Interviewer: The target is a DUF6894 domain-containing protein from Sphingomonas, possibly just one domain of it. Its sequence is: MPRFYLHVFNDASVLDTEGSELPDLEAAARDAVQGIRELIAEEVVAGRPISRQHRIEIQDEDGAHLRTVFFGDVLRLRD

The binder is a nanobody, numbered sequentially rather than by an antibody scheme. It starts as: QVQLQESGGGLVQPGGSLRLSCAASGTDSDLNYSGWYRQAPGKERELVASIMSFDYTEYAESVEGRFTISRDNVKNTLYLQMNSLKPEDTAMYYCRDFIDDSWGQGTQVTVSS

Predicted complex (target, then binder):
């Protein structure tokens, strides 16, 4: 299985040095969405703001960029 | 659960244009991170275009410059404007919501003289 690296770019920028073996990029993107949900939940519990432009960037083993998932795109607000 | 319904497909001559629509309904769809895929007979489904925040869009190389993805947040609708259509664009076109990992049923586009 290919290995994907899901780097978190928030105020601290947290690189994924281990990566994950996943069947394809779509599986990696689903993991990124779930990871963002968990990070958003942590910020909400702490009373901290959510930044729309924070994101996870998905890379392959060669460091090639494959996908970006923004926190603002995962967050859902209704009126 | 998100429900996606595509429309706007049809038969068109080479060089023609079509505009596909994808209406999203259900409790949680907002199409913030969404796109269009296509699948031609005997081929694998491929990403055609995607859209996300901050005017960030991505296109397959084969359609860049000819297709435009857009979104209407009031209507909760995703669009694909297809110009300069070629026989190679013949496929079933699918809308996808990447956040919910939801797919529509598809709309057929046939480009033939």
């Amino acid at each position: 299985m290919p290995r994907f690296y899901l780097h978190v770019f928030n105020d601290a920028s947290v690189l994924d040095t281990e990566g994950s073996e996943l069947p394809d990029l779509e599986a990696a993107a689903r993991d990124a969405v779930q990871g963002i949900r968990e990070l958003i939940a942590e910020e909400v519990v702490a009373g901290r703001p959510i930044s729309r432009q924070h994101r996870i960037e998905i890379q392959d083993e060669d460091g090639a960029h494959l996908r970006t998932v923004f926190f603002g795109d995962v967050l859902r607000l209704r009126d | 659960q998100v429900q996606l319904q595509e429309s706007g497909g049809g038969l068109v001559q080479p060089g023609g244009s079509l505009r596909l629509s994808c209406a999203a309904s259900g409790t949680d769809s907002d199409l913030n991170y969404s796109g269009w895929y296509r699948q031609a007979p005997g081929k694998e489904r491929e990403l055609v275009a995607s859209i996300m925040s901050f005017d960030y869009t991505e296109y397959a190389e084969s359609v860049e410059g000819r297709f435009t993805i857009s979104r209407d947040n009031v209507k909760n609708t995703l669009y694909l404007q297809m110009n300069s259509l070629k026989p190679e664009d013949t496929a079933m076109y699918y809308c996808r919501d990447f956040i919910d990992d939801s797919w529509g049923q598809g709309t057929q586009v046939t480009v033939s003289s």

Which part of the target concerns us?

Designer: The strand from L66 to F70, the helical turn from G72 to V74 and the tail bearing R76 and R78, along with nearby residues such as E26, R52 and Q53. All the structures and outcomes here are computed, and none is measured.

Interviewer: The first round makes M52G in the binder's CDR2 and D97Q in CDR3. The starting design has no reliable pose, so their earlier contacts are unknown. What's the predicted effect on binding?

Designer: Positive, and strongly so. A pose emerges, though G52 only grazes target D73 and Q97 only grazes target R76. Losing bulk or a negative charge may let the loops settle, but neither mutation can be credited alone. This becomes the incumbent, our best design so far.

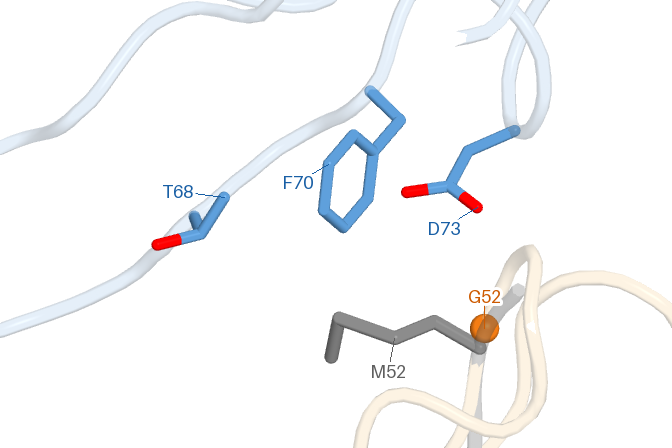
M52G beside target T68, F70 and D73, with the old side chain gray, the new one orange and target residues blue, as in all close-ups. Dashes in these pictures mark polar contacts in a single prediction; a bond that most other predictions lack is treated as absent in the text.

Interviewer: Next come F54G and D100Y. Binder F54 rests against target R52, Q53 and F70, while D100 forms a salt bridge with target R76. If built, would this variant beat the incumbent?

Designer: Probably not; it's predicted to fall far short, with no dependable pose. Removing both an aromatic contact and a charge pair likely costs too much.

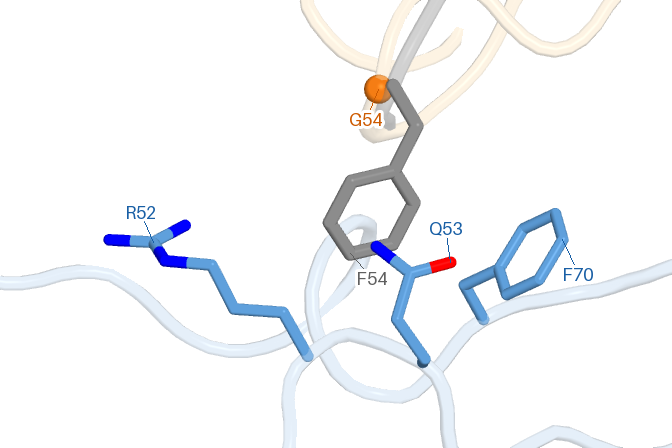
F54G with target R52, Q53 and F70.

Interviewer: Binder S53 sits against target F70 and G72 and hydrogen-bonds to G72 and D73. Binder E58 lies on target R67 and hydrogen-bonds to H65 and the T68 backbone. Do S53R and E58D bring about stronger binding?

Designer: No, predicted binding weakens greatly, and the pose becomes uncertain. Arginine may be too large for serine's snug position, and the shorter aspartate may not reach glutamate's partners.

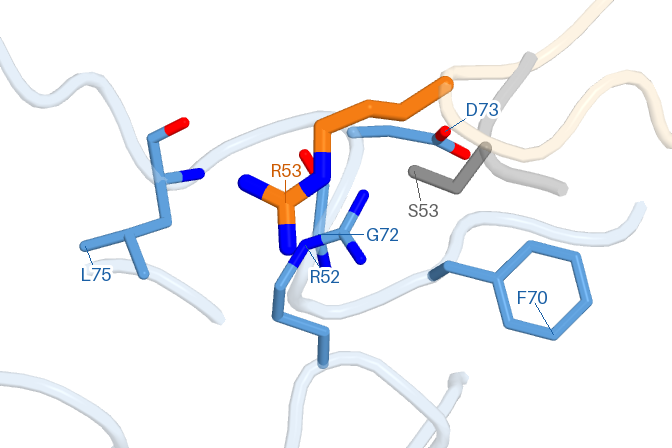
S53R overlaid on the earlier design's pose, with target R52, F70, G72, D73 and L75.

Interviewer: Now S34V and Y56F. Binder S34, in CDR1, has no lasting target contact. Y56 lies against target T68 and F70 and hydrogen-bonds to T68. Is predicted binding up, down or flat?

Designer: Up, so both carry forward. F56 keeps the packing, suggesting the hydroxyl is dispensable. V34 makes no steady contact, though it might stabilize the binder's strand. Elsewhere, framework L47 meets target R67, and binder Y33 leaves target V69.

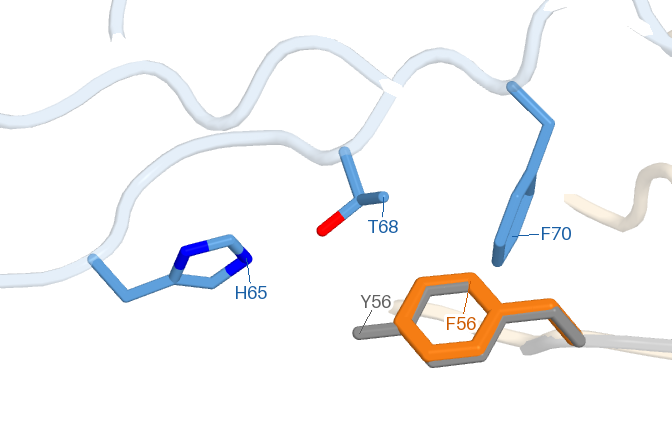
Y56F with target H65, T68 and F70.

Interviewer: Take F56L, which replaces that ring on target T68 and F70, and D100Q, at the salt bridge to target R76. Predict the outcome for complex formation.

Designer: It's predicted to be disfavoured relative to the incumbent. L56 keeps both partners, but Q100 merely leans on R76, which pairs with binder D28 instead. Binder L47 also leaves target R67. The lost charge or leucine's smaller surface could be responsible.

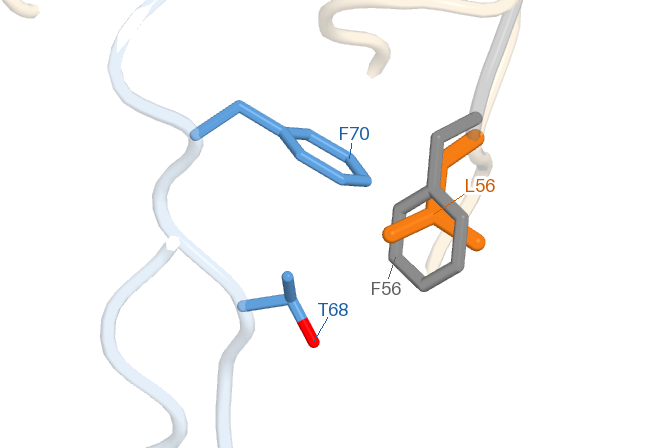
F56L with target T68 and F70.

Interviewer: Binder D28 forms a salt bridge with target R78 and a backbone hydrogen bond to R76. Binder I99 nestles among target V33, D73, V74 and R76. With D28T and I99F, is binding tighter than the incumbent's?

Designer: No; it's predicted to be far weaker, and no trustworthy pose remains. Threonine cannot supply the charge, and a rigid ring may not fit where isoleucine does.

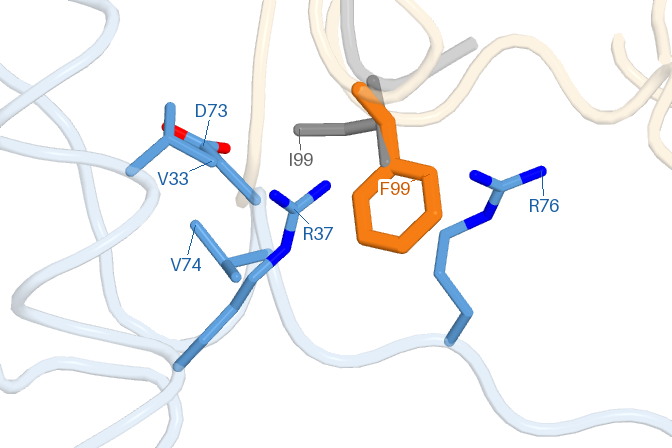
I99F with target V33, R37, D73, V74 and R76.

Interviewer: Then N32Q and S53K. Binder N32 hydrogen-bonds to the target's G72 backbone, and S53 bonds to G72 and D73 while touching F70. Their predicted effect?

Designer: Negative, by a wide margin. The model cannot place the binder with confidence. Both side chains grow longer, which probably suits this close approach to the target's backbone poorly, even with D73 available to attract lysine.

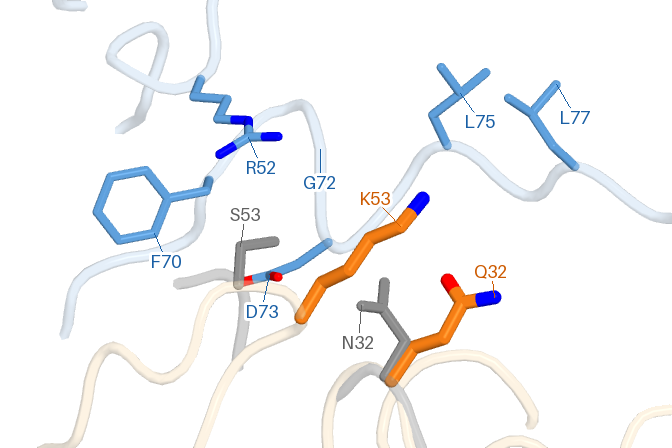
S53K and N32Q with target R52, F70, G72, D73, L75 and L77.

Interviewer: Binder Y33 rests on target D73, and F54 on target R52, Q53 and F70. Would a variant with Y33F and F54D outdo the incumbent?

Designer: Probably not; it's expected to fall short. F33 keeps D73 and adds V69, while D54 gains a salt bridge to R52 and a hydrogen bond to Q53. But binder positions 53 and 54 both lose target F70, and L47 and I99 each lose a contact. The polar gains apparently don't repay the lost packing.

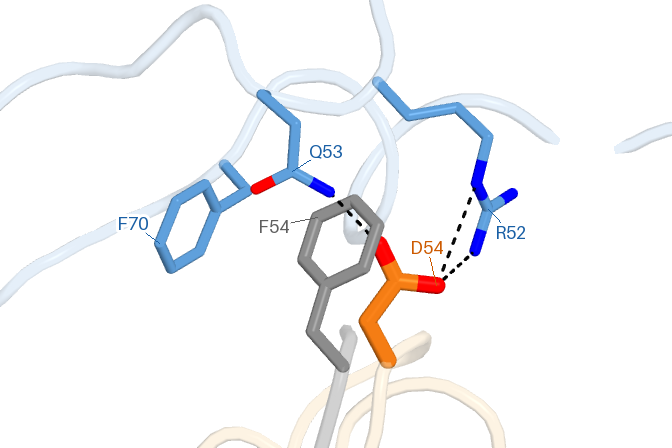
F54D with target R52, Q53 and F70.

Interviewer: N32I changes the residue bonded to the target's G72 backbone, and F56G the ring on target T68 and F70. Does stronger binding result?

Designer: No, modelled binding weakens sharply, leaving no credible pose. Isoleucine's side chain cannot hydrogen-bond and glycine has none to pack, so two anchors probably go at once.

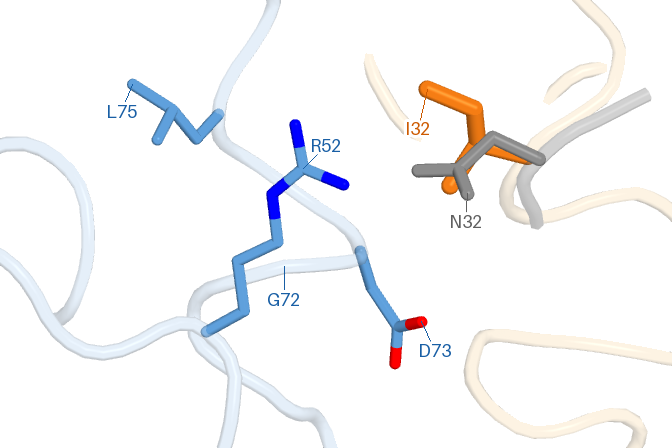
N32I with target R52, G72, D73 and L75.

Interviewer: Consider S29A, at a binder position without steady target contact, and D100E, at the salt bridge with target R76. Up, down or flat?

Designer: Up, in the prediction, and both join the incumbent. E100 keeps the salt bridge and also packs against R76, though binder I99 loses target D73. A29 has no steady contact. Extra reach with the same charge is a plausible explanation, but alanine could contribute indirectly.

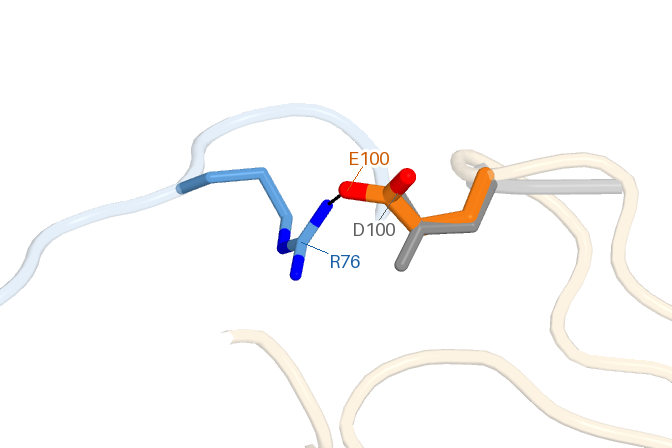
D100E with target R76.

Interviewer: Now F54L, replacing the ring against target R52, Q53 and F70, and E100N, replacing the acid paired with target R76. What do you predict for complex formation?

Designer: It's predicted to be less favourable. L54 retains its partners, but N100 hardly reaches R76, and binder S53 loses target F70. Binder D28 again pairs with R76, seemingly without making up the loss. The missing charge is a likely cause, though leucine may share the blame.

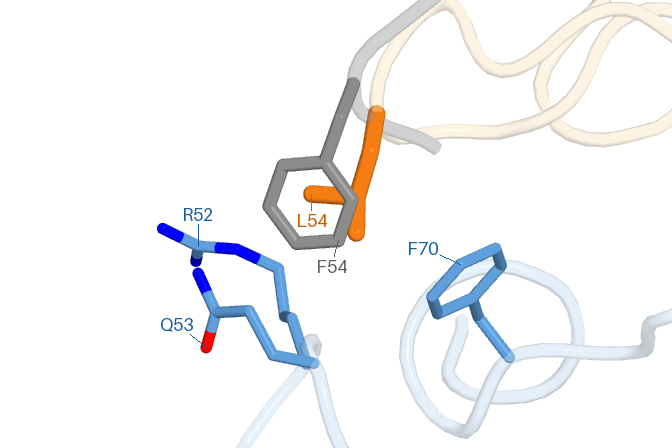
F54L with target R52, Q53 and F70.

Interviewer: Binder D28 holds target R78 by charge and R76 through a backbone bond. N32 now bonds to the backbone of both target G72 and D73. Does the D28G and N32S variant bind more tightly?

Designer: No; predicted binding is weaker. G28 keeps the backbone bond but loses the salt bridge, S32 just brushes D73, and binder S53 stops packing on G72. Serine is polar, but probably too short to stand in for asparagine.

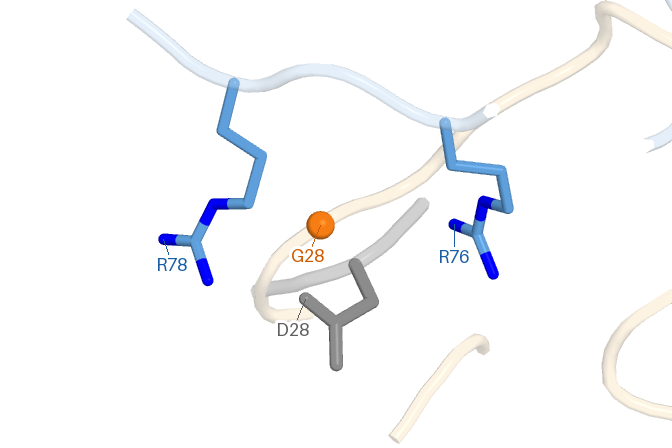
D28G with target R76 and R78.

Interviewer: Next are T27S and F54Y. Binder T27 skims target R78, and F54 covers target R52, Q53 and F70. A verdict on the predicted effect?

Designer: Negative, and heavily so. S27 still skims R78, while Y54 keeps R52 and Q53 but loses F70. The added hydroxyl may displace the ring, although these contacts don't fully explain so large a drop.

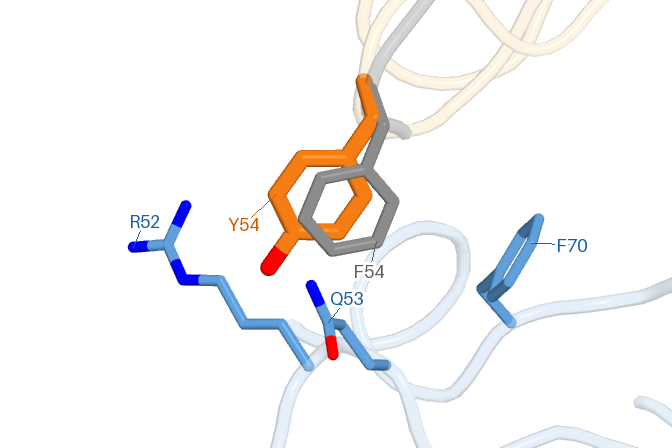
F54Y with target R52, Q53 and F70.

Interviewer: Binder Y33 lies on target D73, and S53 on target F70 and G72, with hydrogen bonds to G72 and D73. If built, would Y33R with S53A beat the incumbent?

Designer: Probably not; it's predicted to trail badly, without a convincing pose. Alanine is small, so crowding at 53 is unlikely. The missing hydroxyl, the loss of the ring at 33, or both may be the problem.

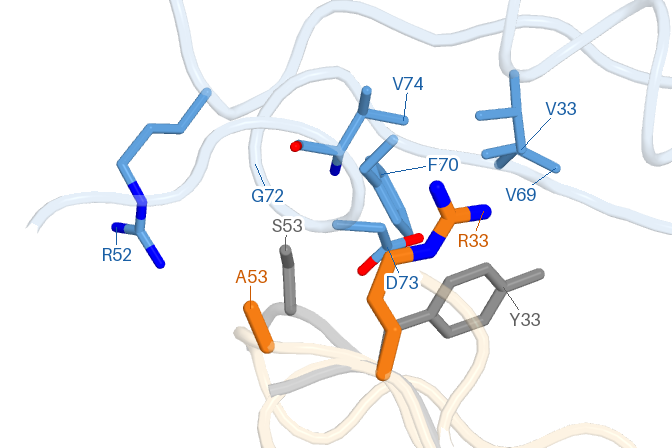
S53A and Y33R overlaid on the earlier design's pose, with target V33, R52, V69, F70, G72, D73 and V74.

Interviewer: S53T alters that same contact with target F70, G72 and D73. It comes with F98M, where the binder only brushes target R67. Do they strengthen binding?

Designer: Yes, stronger binding is predicted, and both are kept. T53 retains the packing and its backbone bond to D73, trading serine's other hydrogen bonds for one to target R52. M98 still only brushes R67. Binder I99 regains target D73, although framework E44 comes near the like-charged target D24. Threonine plausibly fits because it stays compact and keeps a hydroxyl, but its share isn't isolated.

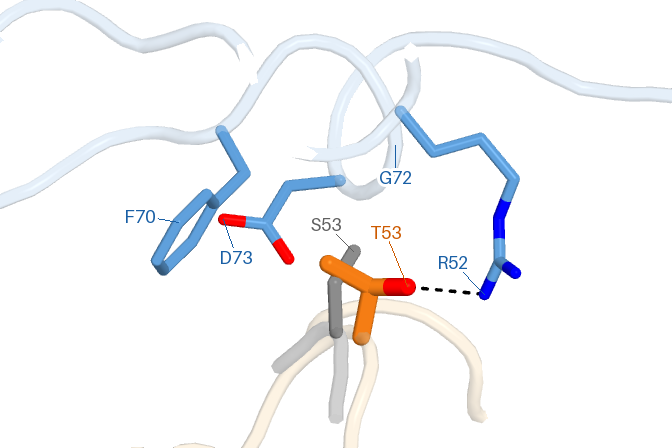
S53T with target R52, F70, G72 and D73.

Interviewer: Now T27S, at the light contact with target R78, is paired with Y33H, at the ring on target D73. Up, down or flat?

Designer: Down, steeply, in the model. Both new residues keep those contacts, but binder N32 loses its bond to target G72, and T53 switches from target R52 to bonds with G72 and D73. The smaller ring may shift the loops. However, T27S features in two large drops, so it can't be assumed harmless.

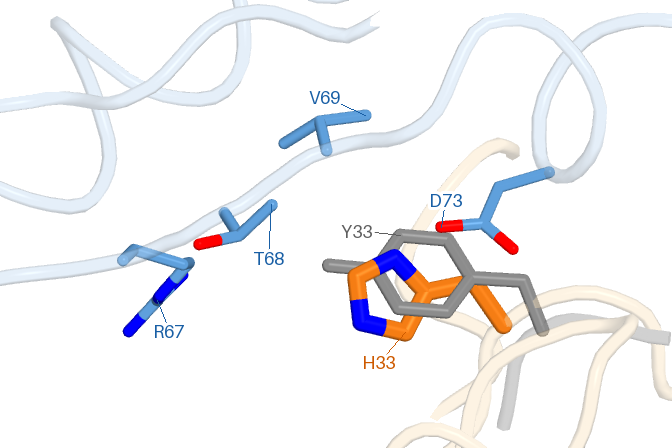
Y33H with target R67, T68, V69 and D73.

Interviewer: Binder N32 bonds to the backbone of target G72 and D73, and F56 lies on target T68 and F70. Predict complex formation with N32F and F56L.

Designer: It's predicted to be strongly disfavoured. F32 loses those bonds and only grazes target L75, while L56 keeps F70 alone. Binder F54 loses F70, T53 loses R52, and binder R96 approaches the like-charged target R30. Losing the backbone anchor may unsettle the whole interface.

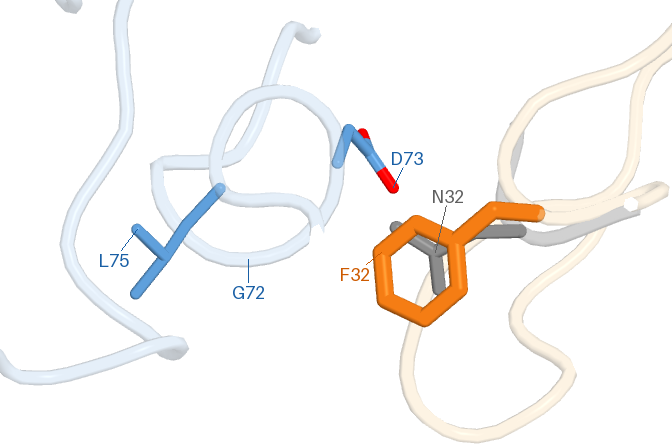
N32F with target G72, D73 and L75.

Interviewer: Which design is best overall?

Designer: The incumbent carrying S29A, S34V, M52G, S53T, Y56F, D97Q, F98M and D100E. It has a confidently modelled interface and is predicted to bind far better than the start. Its sequence is: QVQLQESGGGLVQPGGSLRLSCAASGTDADLNYVGWYRQAPGKERELVASIGTFDFTEYAESVEGRFTISRDNVKNTLYLQMNSLKPEDTAMYYCRQMIEDSWGQGTQVTVSS

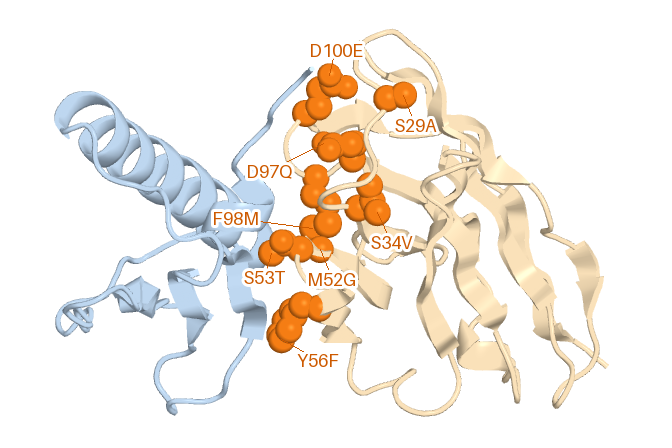
The final complex, with the target pale blue, the binder pale orange and side chains that differ from the start as orange spheres.

Interviewer: So what does this target want from a binder?

Designer: The predictions favour phenylalanines at binder 54 and 56 around target F70, with a compact hydroxyl-bearing residue at 53. They favour asparagine at 32 for the G72 and D73 backbone, tyrosine at 33 on D73, and isoleucine at 99 against V33 and V74.

Around that centre, the target's arginines are met by acids: binder D28 for R78, and D30 and E100 for R76. Binder E58 and L47 lie along the target strand, while Y37 and R96 engage target E26. Of these, D30, Y37, L47 and R96 are never varied.

The predictions discourage long basic residues or alanine at 53, replacing N32 or those rings, neutralizing 28 or 100, and possibly T27S. Because the mutations all come in pairs, each single-position preference remains an inference.